Biochemist: The target is a SpoVG family protein from Melioribacter roseus: MKILRMSKVQSGGKTVAFFDIQTDDGIVIKGFRLVNGANGLFLSAPNEKGKDGKFYETVILPKEMKKELEKKAVDEYNR

The starting binder is an antibody Fv: VH: QVQLQESGPGLVKPSQTLSLTCTVSAYSITSVYPWNWIRQHPGKGLEWIGYIFSSGITDYNPSLKSRVTISRDTSKNQFSLKLSSVTAADTAVYYCARISRPGDNGSWGQGTTLTVSS VL: DIQMTQSPSSLSASVGDRVTITCRASQNIDYQLAWYQQKPGKVPKPLIYSADTLQSGVPSRFSGSGSGTDFTLTISSLQPEDVATYFCHQLLPDSVTFGAGTKLELK

This is the structural model for those sequences.
Amino acid sequence: MKILRMSKVQSGGKTVAFFDIQTDDGIVIKGFRLVNGANGLFLSAPNEKGKDGKFYETVILPKEMKKELEKKAVDEYNR
Amino acid sequence: QVQLQESGPGLVKPSQTLSLTCTVSAYSITSVYPWNWIRQHPGKGLEWIGYIFSSGITDYNPSLKSRVTISRDTSKNQFSLKLSSVTAADTAVYYCARISRPGDNGSWGQGTTLTVSS
Amino acid sequence: DIQMTQSPSSLSASVGDRVTITCRASQNIDYQLAWYQQKPGKVPKPLIYSADTLQSGVPSRFSGSGSGTDFTLTISSLQPEDVATYFCHQLLPDSVTFGAGTKLELK
């Protein structure tokens, strides 16, 4: 799994970057974000607003893959 | 590597405004991290007060929000806490901190003890 | 607001004992949990982030586990220098919440 492109954002909001990933079998997944939240940089997977007004991830990564991606994205952002 | 140092008075009288400053070294406070104030009452756990983002946006603990202002001075690489109308219940050790995350070990200041006493 | 319920509030154990401390979140926080150690008169020191990843320089006798709402810090063989208060801390972006702490003492 690798990060394809990272677009850093200067808008002054909590979202500081958008990026896409490519899986080892070549699938491109778009719409990942890095958020500068109360506890530092946070990986936000693609999500949609449900009927109850809550946000639900549309891409569900296995825990270890998600943790590895979060570290890679933070490292890429700080490069 | 990043170092934080609190400064301010050790003693404040009831009803006064507490003013603390955190000086940050080896890292710019305009970098993309939240800069936090956290306190610890004697013998108790940690209580988050609030943060200021690199953009200057602030957010506060709802229980303290009416009395708290966090600000920054980017030219001095400092951020500050003002807590108004203090009482004895505000006696605590006050920390400034950058909290740990993946790829970022964070850093805490050494803490400064504030006593509110008549 | 996310509440972190930590248990036990205190415990005593002997050198060499396996020690387990738990933390429960009031909602799903995925793997977004850190553990801190605070020795008397010292600042909190990070031990574990992302539920189970050891911070650099932390002895391997410390380990973390869990995801979702239930998390565990384990000390596989207690050492005298591990006497401290241990806190959990949720890492979601919208708030800063700590557990009340677990005071660990030697028997």

Where do they meet?

Structural biologist: Every structure and binding effect here is computed, not measured. Binder residues carry H: or L: for the heavy or light chain, target residues have no prefix, and numbering is sequential along each chain rather than by an antibody scheme.

The target's Gly37 to Gly40 loop sits between the heavy-chain loops and CDR-L3, which hydrogen-bonds to Asn39 and rests against nearby Phe42. CDR-L1 and CDR-L2 meet a charged helix bearing Lys63, Lys66, Lys67 and Glu70. Each trial is compared with the parent sequence, meaning the best design so far.

Biochemist: Does L:Y31D leave binding intact?

Structural biologist: No, it is predicted to impair binding severely. L:Tyr31 lies along Lys63, Lys66, Lys67 and Glu70, hydrogen-bonding to the glutamate. Aspartate only grazes Lys63, and the L:Asp30 salt bridge to Lys66 also goes. A negative charge near lysines apparently cannot replace a ring covering their hydrocarbon stems.

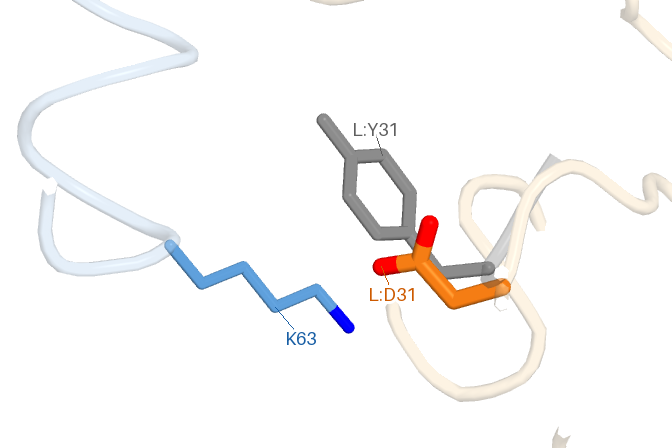
L:Y31D near Lys63, with the old binder laid onto the new pose, the old side chain gray, the new one orange and the target residue blue. The close-ups each come from a single predicted structure, whose polar contacts are dashed; the text counts only contacts that most of the models share.

Biochemist: Suppose someone swaps in H:F53L/L:Q32L/L:L92I. Is that an upgrade?

Structural biologist: No, a large predicted downgrade. L:Gln32 touches Phe42 and hydrogen-bonds to Glu70, while leucine does neither. L:Ile92 keeps the backbone bond to Asn39 but loses Phe42, and H:Leu53 retains the phenylalanine's partners. The light-chain losses look the likelier cause, though no mutation is isolated.

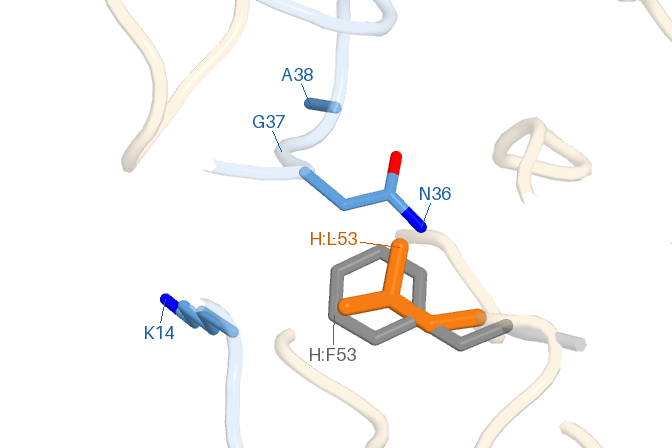
H:F53L beside Lys14, Asn36, Gly37 and Ala38.

Biochemist: What's H:S100A likely to do to binding?

Structural biologist: Likely nothing. Neither residue at this CDR-H3 position holds a lasting contact with the target. The hydrogen bond from H:Tyr33 to Asn78 disappears at no evident cost, and the parent sequence stays.

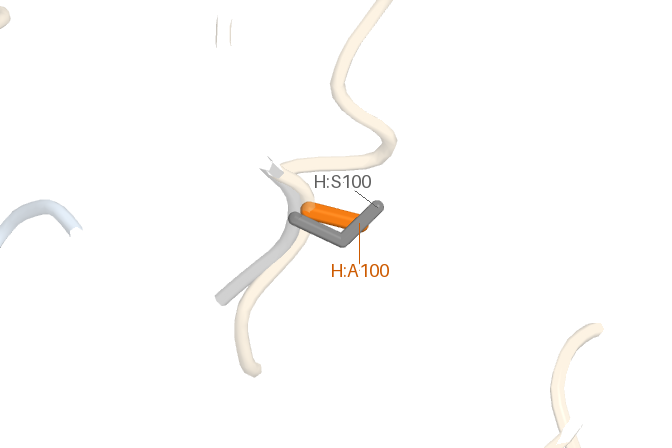
H:S100A, with no target residue close enough to draw.

Biochemist: Does binding survive L:Y31I intact?

Structural biologist: No, modelled binding weakens. Isoleucine still meets Lys63 and Lys67 but misses Lys66 and Glu70, and L:Gln32 loses its bond to Glu70 too. A shorter, branched hydrophobe seems to do only part of the tyrosine's job.

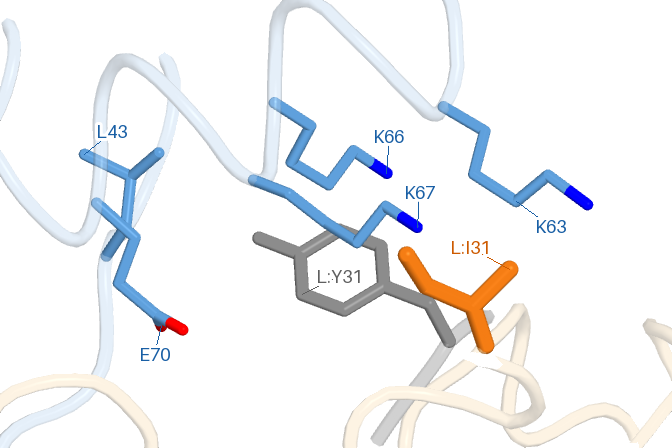
L:Y31I among Lys63, Lys66, Lys67 and Glu70.

Biochemist: Would swapping in L:L92M be an upgrade?

Structural biologist: Yes, a predicted upgrade, and it enters the parent sequence. Like leucine, this CDR-L3 methionine leans on Phe42 and hydrogen-bonds to Asn39 through its backbone. Its flexible chain may fit the ring better, but the unchanged contacts don't explain the gain.

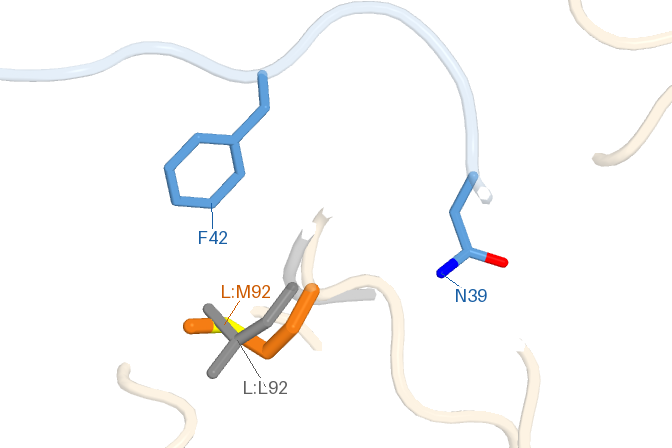
L:L92M with Asn39 and Phe42.

Biochemist: What's the likely effect of L:P93Q, next door?

Structural biologist: It is likely to diminish binding greatly. L:Pro93 sits against Phe42 and shares a backbone-to-backbone hydrogen bond with Ala38. With glutamine, the binder cannot be placed reliably, so its new contacts are unknown. Proline's rigidity may hold CDR-L3 in shape.

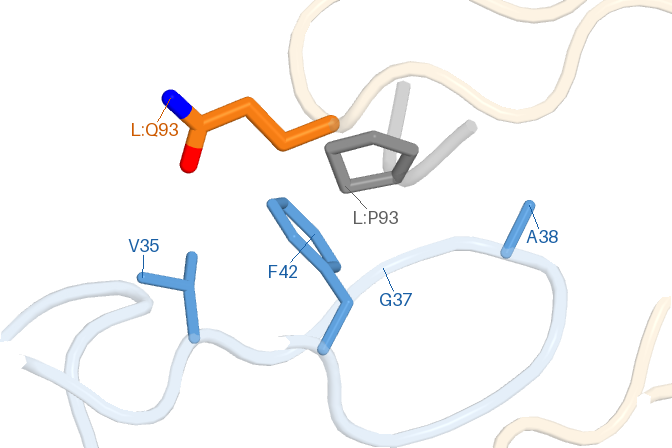
L:P93Q near Val35, Gly37, Ala38 and Phe42.

Biochemist: Does H:V32Y/H:Y51N/L:Q32K leave binding intact?

Structural biologist: No, it impairs predicted binding. H:Tyr32 keeps valine's contact with Tyr77 but trades Asn36 and Leu41 for Val16. H:Asn51 replaces packing against Ala38 with a hydrogen bond to its backbone. L:Lys32 forms a salt bridge with Glu70 but leaves Phe42. Elsewhere, L:Met92 loses Phe42, L:Tyr31 loses Glu70 and L:Asp94 loses Lys14, which together may outweigh the new polar contacts.

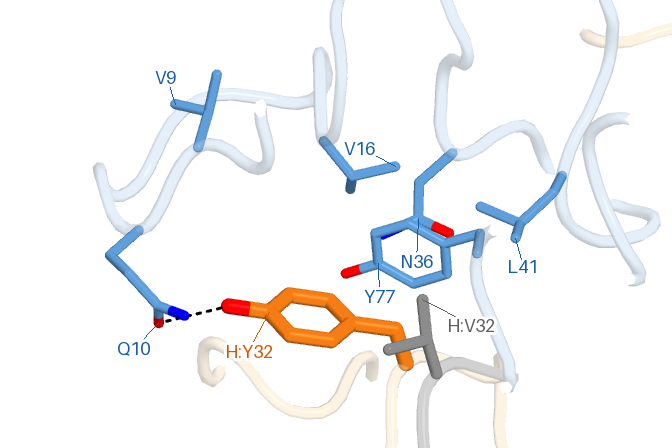
H:V32Y with Val16, Asn36, Leu41 and Tyr77.

Biochemist: Suppose L:Y31E goes in. Is that an upgrade?

Structural biologist: No, a steep downgrade in the prediction. Though longer than aspartate, glutamate keeps only Lys63 of the tyrosine's partners. L:Asp30 also loses Lys66, and L:Gln32 loses Phe42 and Glu70, suggesting that the ring helps position its neighbours.

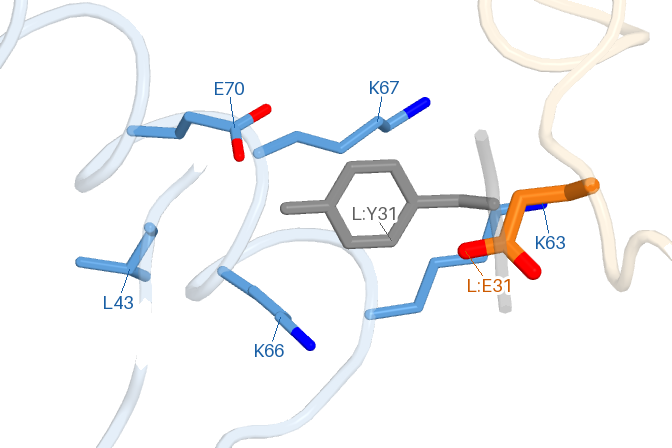
L:Y31E beside Lys63, Lys66, Lys67 and Glu70.

Biochemist: What's L:Y31I likely to do now that L:Met92 is present?

Structural biologist: Likely diminish binding again. Contact shrinks to Lys63 and Lys67, and the backbone bond from L:Ser50 to Lys67 goes. Isoleucine costs less than either acid, perhaps because it preserves more nonpolar contact with the helix.

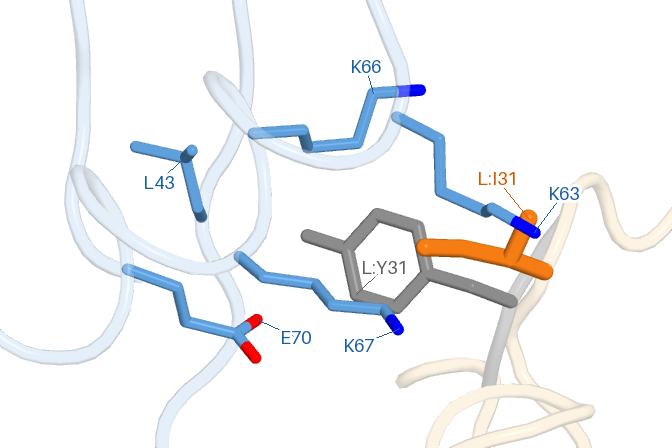
L:Y31I with Leu43, Lys63, Lys66, Lys67 and Glu70.

Biochemist: Is binding intact after H:P34Q/L:Q32H/L:V96H?

Structural biologist: No, it is predicted to suffer badly. In the parent sequence, H:Pro34 touches Gly40, L:Val96 touches Ala38, and L:Gln32 spans Phe42 and Glu70. The mutant gives no trustworthy arrangement. Larger polar side chains may crowd the target loop, but the individual effects can't be separated.

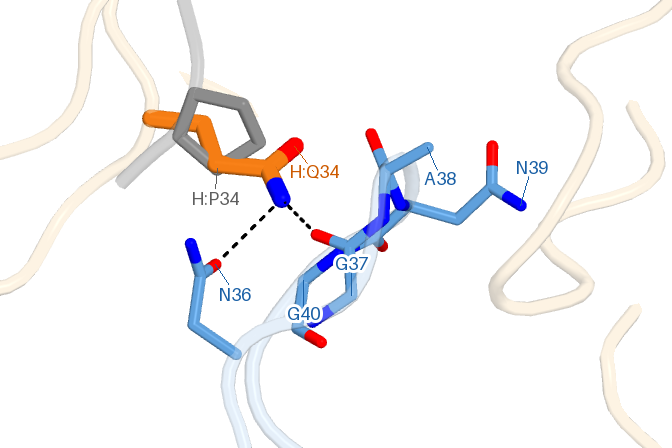
H:P34Q beside the target stretch from Asn36 to Gly40.

Biochemist: Suppose someone puts in H:Y51W. An upgrade?

Structural biologist: No, more of a wash in the model. Tryptophan meets Ala38 from CDR-H2 as tyrosine does, and H:Ile57 picks up Gly12. There seems to be room for the larger ring but no reward, so it isn't carried forward.

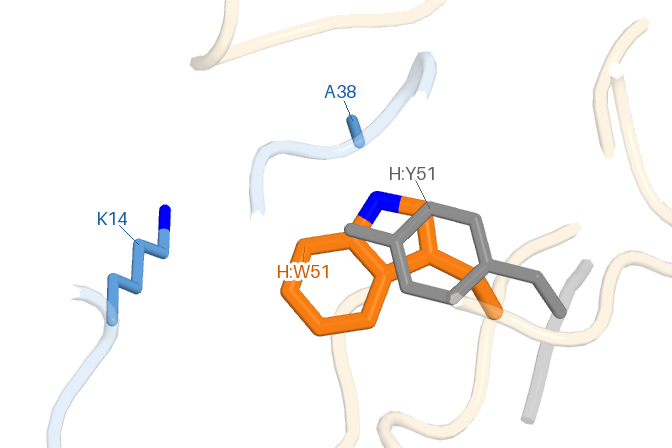
H:Y51W with Lys14 and Ala38.

Biochemist: What's L:Y31H/L:P93G/L:S95I likely to do?

Structural biologist: Likely diminish binding sharply, and the binder's placement becomes uncertain. This trial alters the tyrosine on the helix, the proline against Phe42 and L:Ser95, whose backbone bonds to Asn39. Glycine could loosen CDR-L3, but no single mutation can be blamed.

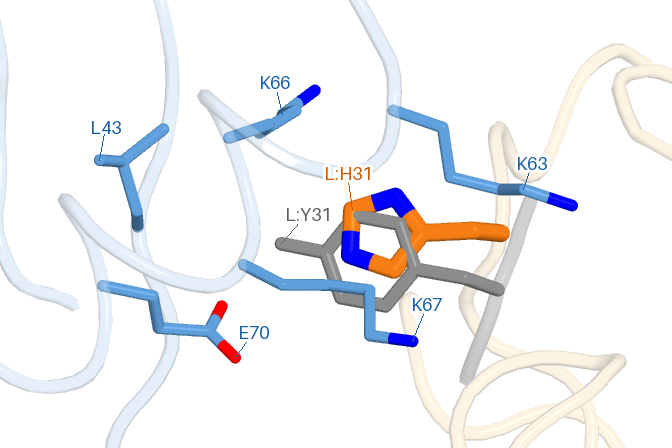
L:Y31H near Lys63, Lys66, Lys67 and Glu70.

Biochemist: Does H:Y51R/H:I99L/L:Y31E leave binding intact?

Structural biologist: No, computed binding is far poorer, with no dependable complex to inspect. Beforehand, H:Tyr51 meets Ala38, H:Ile99 just brushes Asn39 and L:Tyr31 covers the helix. L:Y31E is very damaging alone, so this says little about the heavy-chain mutations.

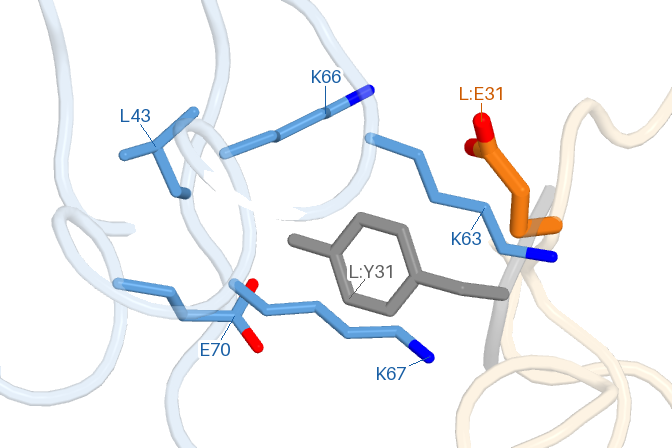
L:Y31E with Leu43, Lys63, Lys66, Lys67 and Glu70.

Biochemist: Would L:Q32T be an upgrade?

Structural biologist: No, a major predicted downgrade. Threonine gives up both Phe42 and the hydrogen bond to Glu70. L:Tyr31 also loses Glu70, and the bonds from L:Thr53 to Lys67 and from the L:Gln90 backbone to Asn39 vanish. New CDR-H3 contacts with Phe42 and Val74 don't compensate. Threonine is polar but probably too short to stand in for glutamine.

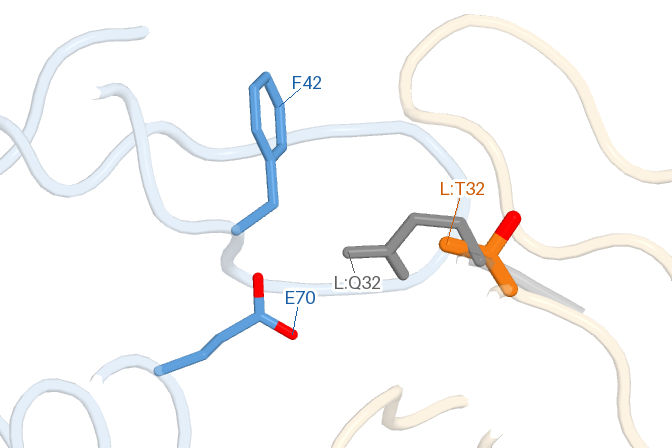
L:Q32T with Phe42 and Glu70.

Biochemist: How is H:P102V/L:Y31I/L:Q55L likely to affect binding?

Structural biologist: It is likely to weaken it greatly. H:Val102 keeps proline's contact with Lys71 and adds Val74, while neither L:Gln55 nor its replacement steadily engages the target. L:Ile31 again reaches only Lys63 and Lys67, and its neighbours lose Lys66, Phe42 and Glu70. The drop exceeds that of L:Y31I alone, so the other mutations may add to the damage.

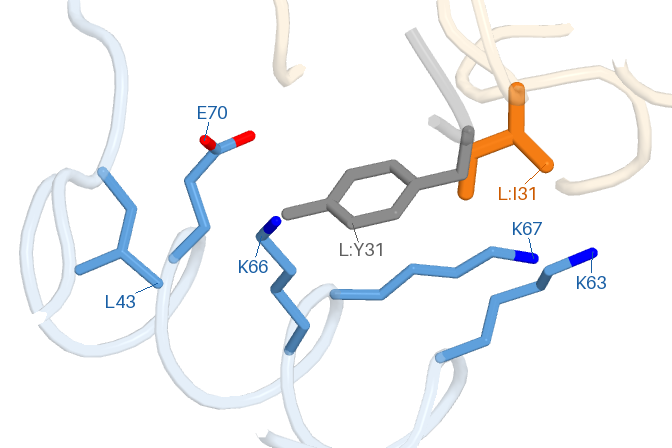
L:Y31I near Lys63, Lys66, Lys67 and Glu70.

Biochemist: Does H:P34S/H:Y51A/L:P93L preserve binding?

Structural biologist: No, it is expected to impair it heavily. The original residues all touch the target loop, at Gly40 or Ala38, and the mutant's position is too uncertain to assign contacts. Removing both prolines may make the binder's loops too flexible, though the trial doesn't isolate a cause.

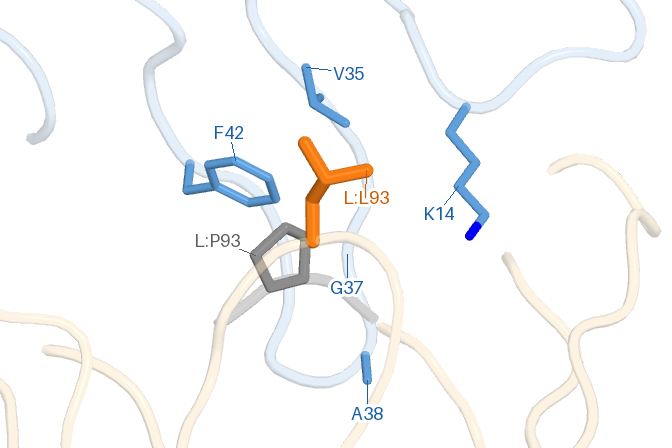
L:P93L with Lys14, Val35, Gly37, Ala38 and Phe42.

Biochemist: Suppose someone swaps in H:Y33L. Is that an upgrade?

Structural biologist: No, the prediction is about even, and the parent sequence stays. This CDR-H1 position exchanges a hydrogen bond to Asn78 for packing against Gly40 and Leu41. Either the trade balances or neither interaction matters much.

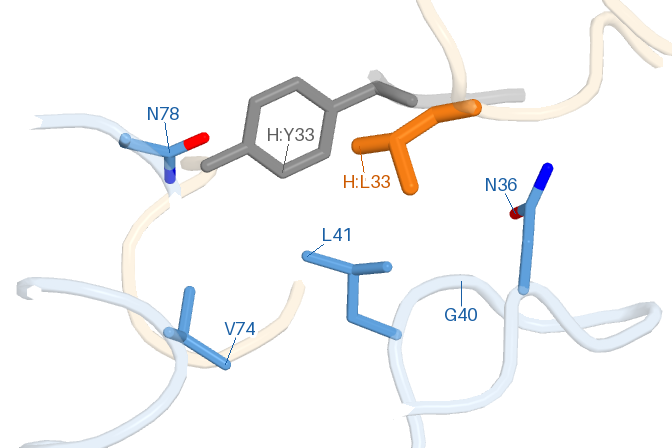
H:Y33L near Gly40, Leu41 and Asn78.

Biochemist: What's H:Y33Q/H:Y51S/H:F53L likely to do to binding?

Structural biologist: Likely enhance it, and this becomes the parent sequence. H:Gln33 drops the Asn78 bond without finding a stable partner, H:Ser51 still touches Ala38, and H:Leu53 keeps Gly37 while trading Asn36 for Lys14. H:Pro34 gains Ala38, and H:Ile57 gains Gly13 and Lys14. Smaller side chains may let the heavy chain settle closer, but the credit belongs to the set.

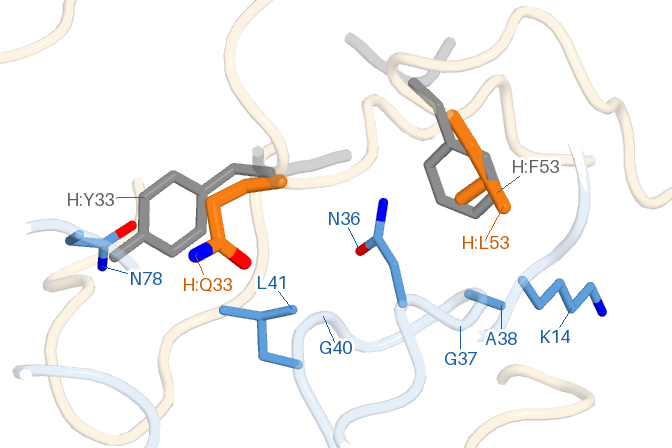
H:F53L and H:Y33Q with Lys14, Asn36, Gly37, Ala38, Gly40, Leu41 and Asn78.

Biochemist: Which design comes out best overall?

Structural biologist: The one carrying H:Y33Q/H:Y51S/H:F53L/L:L92M. It is predicted to bind better than the start, with a confidently modelled interface: VH: QVQLQESGPGLVKPSQTLSLTCTVSAYSITSVQPWNWIRQHPGKGLEWIGSILSSGITDYNPSLKSRVTISRDTSKNQFSLKLSSVTAADTAVYYCARISRPGDNGSWGQGTTLTVSS VL: DIQMTQSPSSLSASVGDRVTITCRASQNIDYQLAWYQQKPGKVPKPLIYSADTLQSGVPSRFSGSGSGTDFTLTISSLQPEDVATYFCHQLMPDSVTFGAGTKLELK

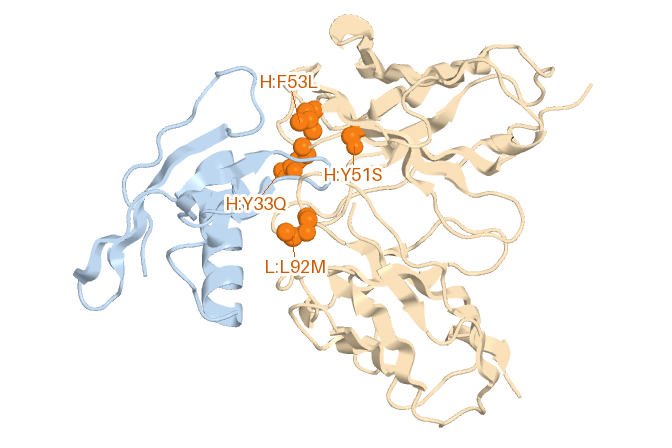
The whole final complex, with the target pale blue, the binder pale orange and side chains that differ from the start as orange spheres.

Biochemist: So what does this target want from a binder?

Structural biologist: On the helix, the predictions favor L:Tyr31, whose ring lies along the lysines and reaches Glu70, and L:Gln32, long and polar enough to span Phe42 and Glu70. L:Asp30 and L:Asp52 supply salt bridges to those lysines, though no trial mutates them.

Around the Asn39 loop, they favor a CDR-L3 that keeps its backbone hydrogen bonds, with flexible L:Met92 and rigid L:Pro93 against Phe42. H:Arg101, also never mutated, links that loop's backbone to Glu70. The heavy chain's aromatic positions look more forgiving, and the smaller H:Gln33, H:Ser51 and H:Leu53 are favored together.

The predictions argue against shortening L:Gln32, replacing L:Pro93 or giving up L:Tyr31, especially for an acid. That spot is surrounded by lysines, yet it appears to reward broad packing more than an opposite charge.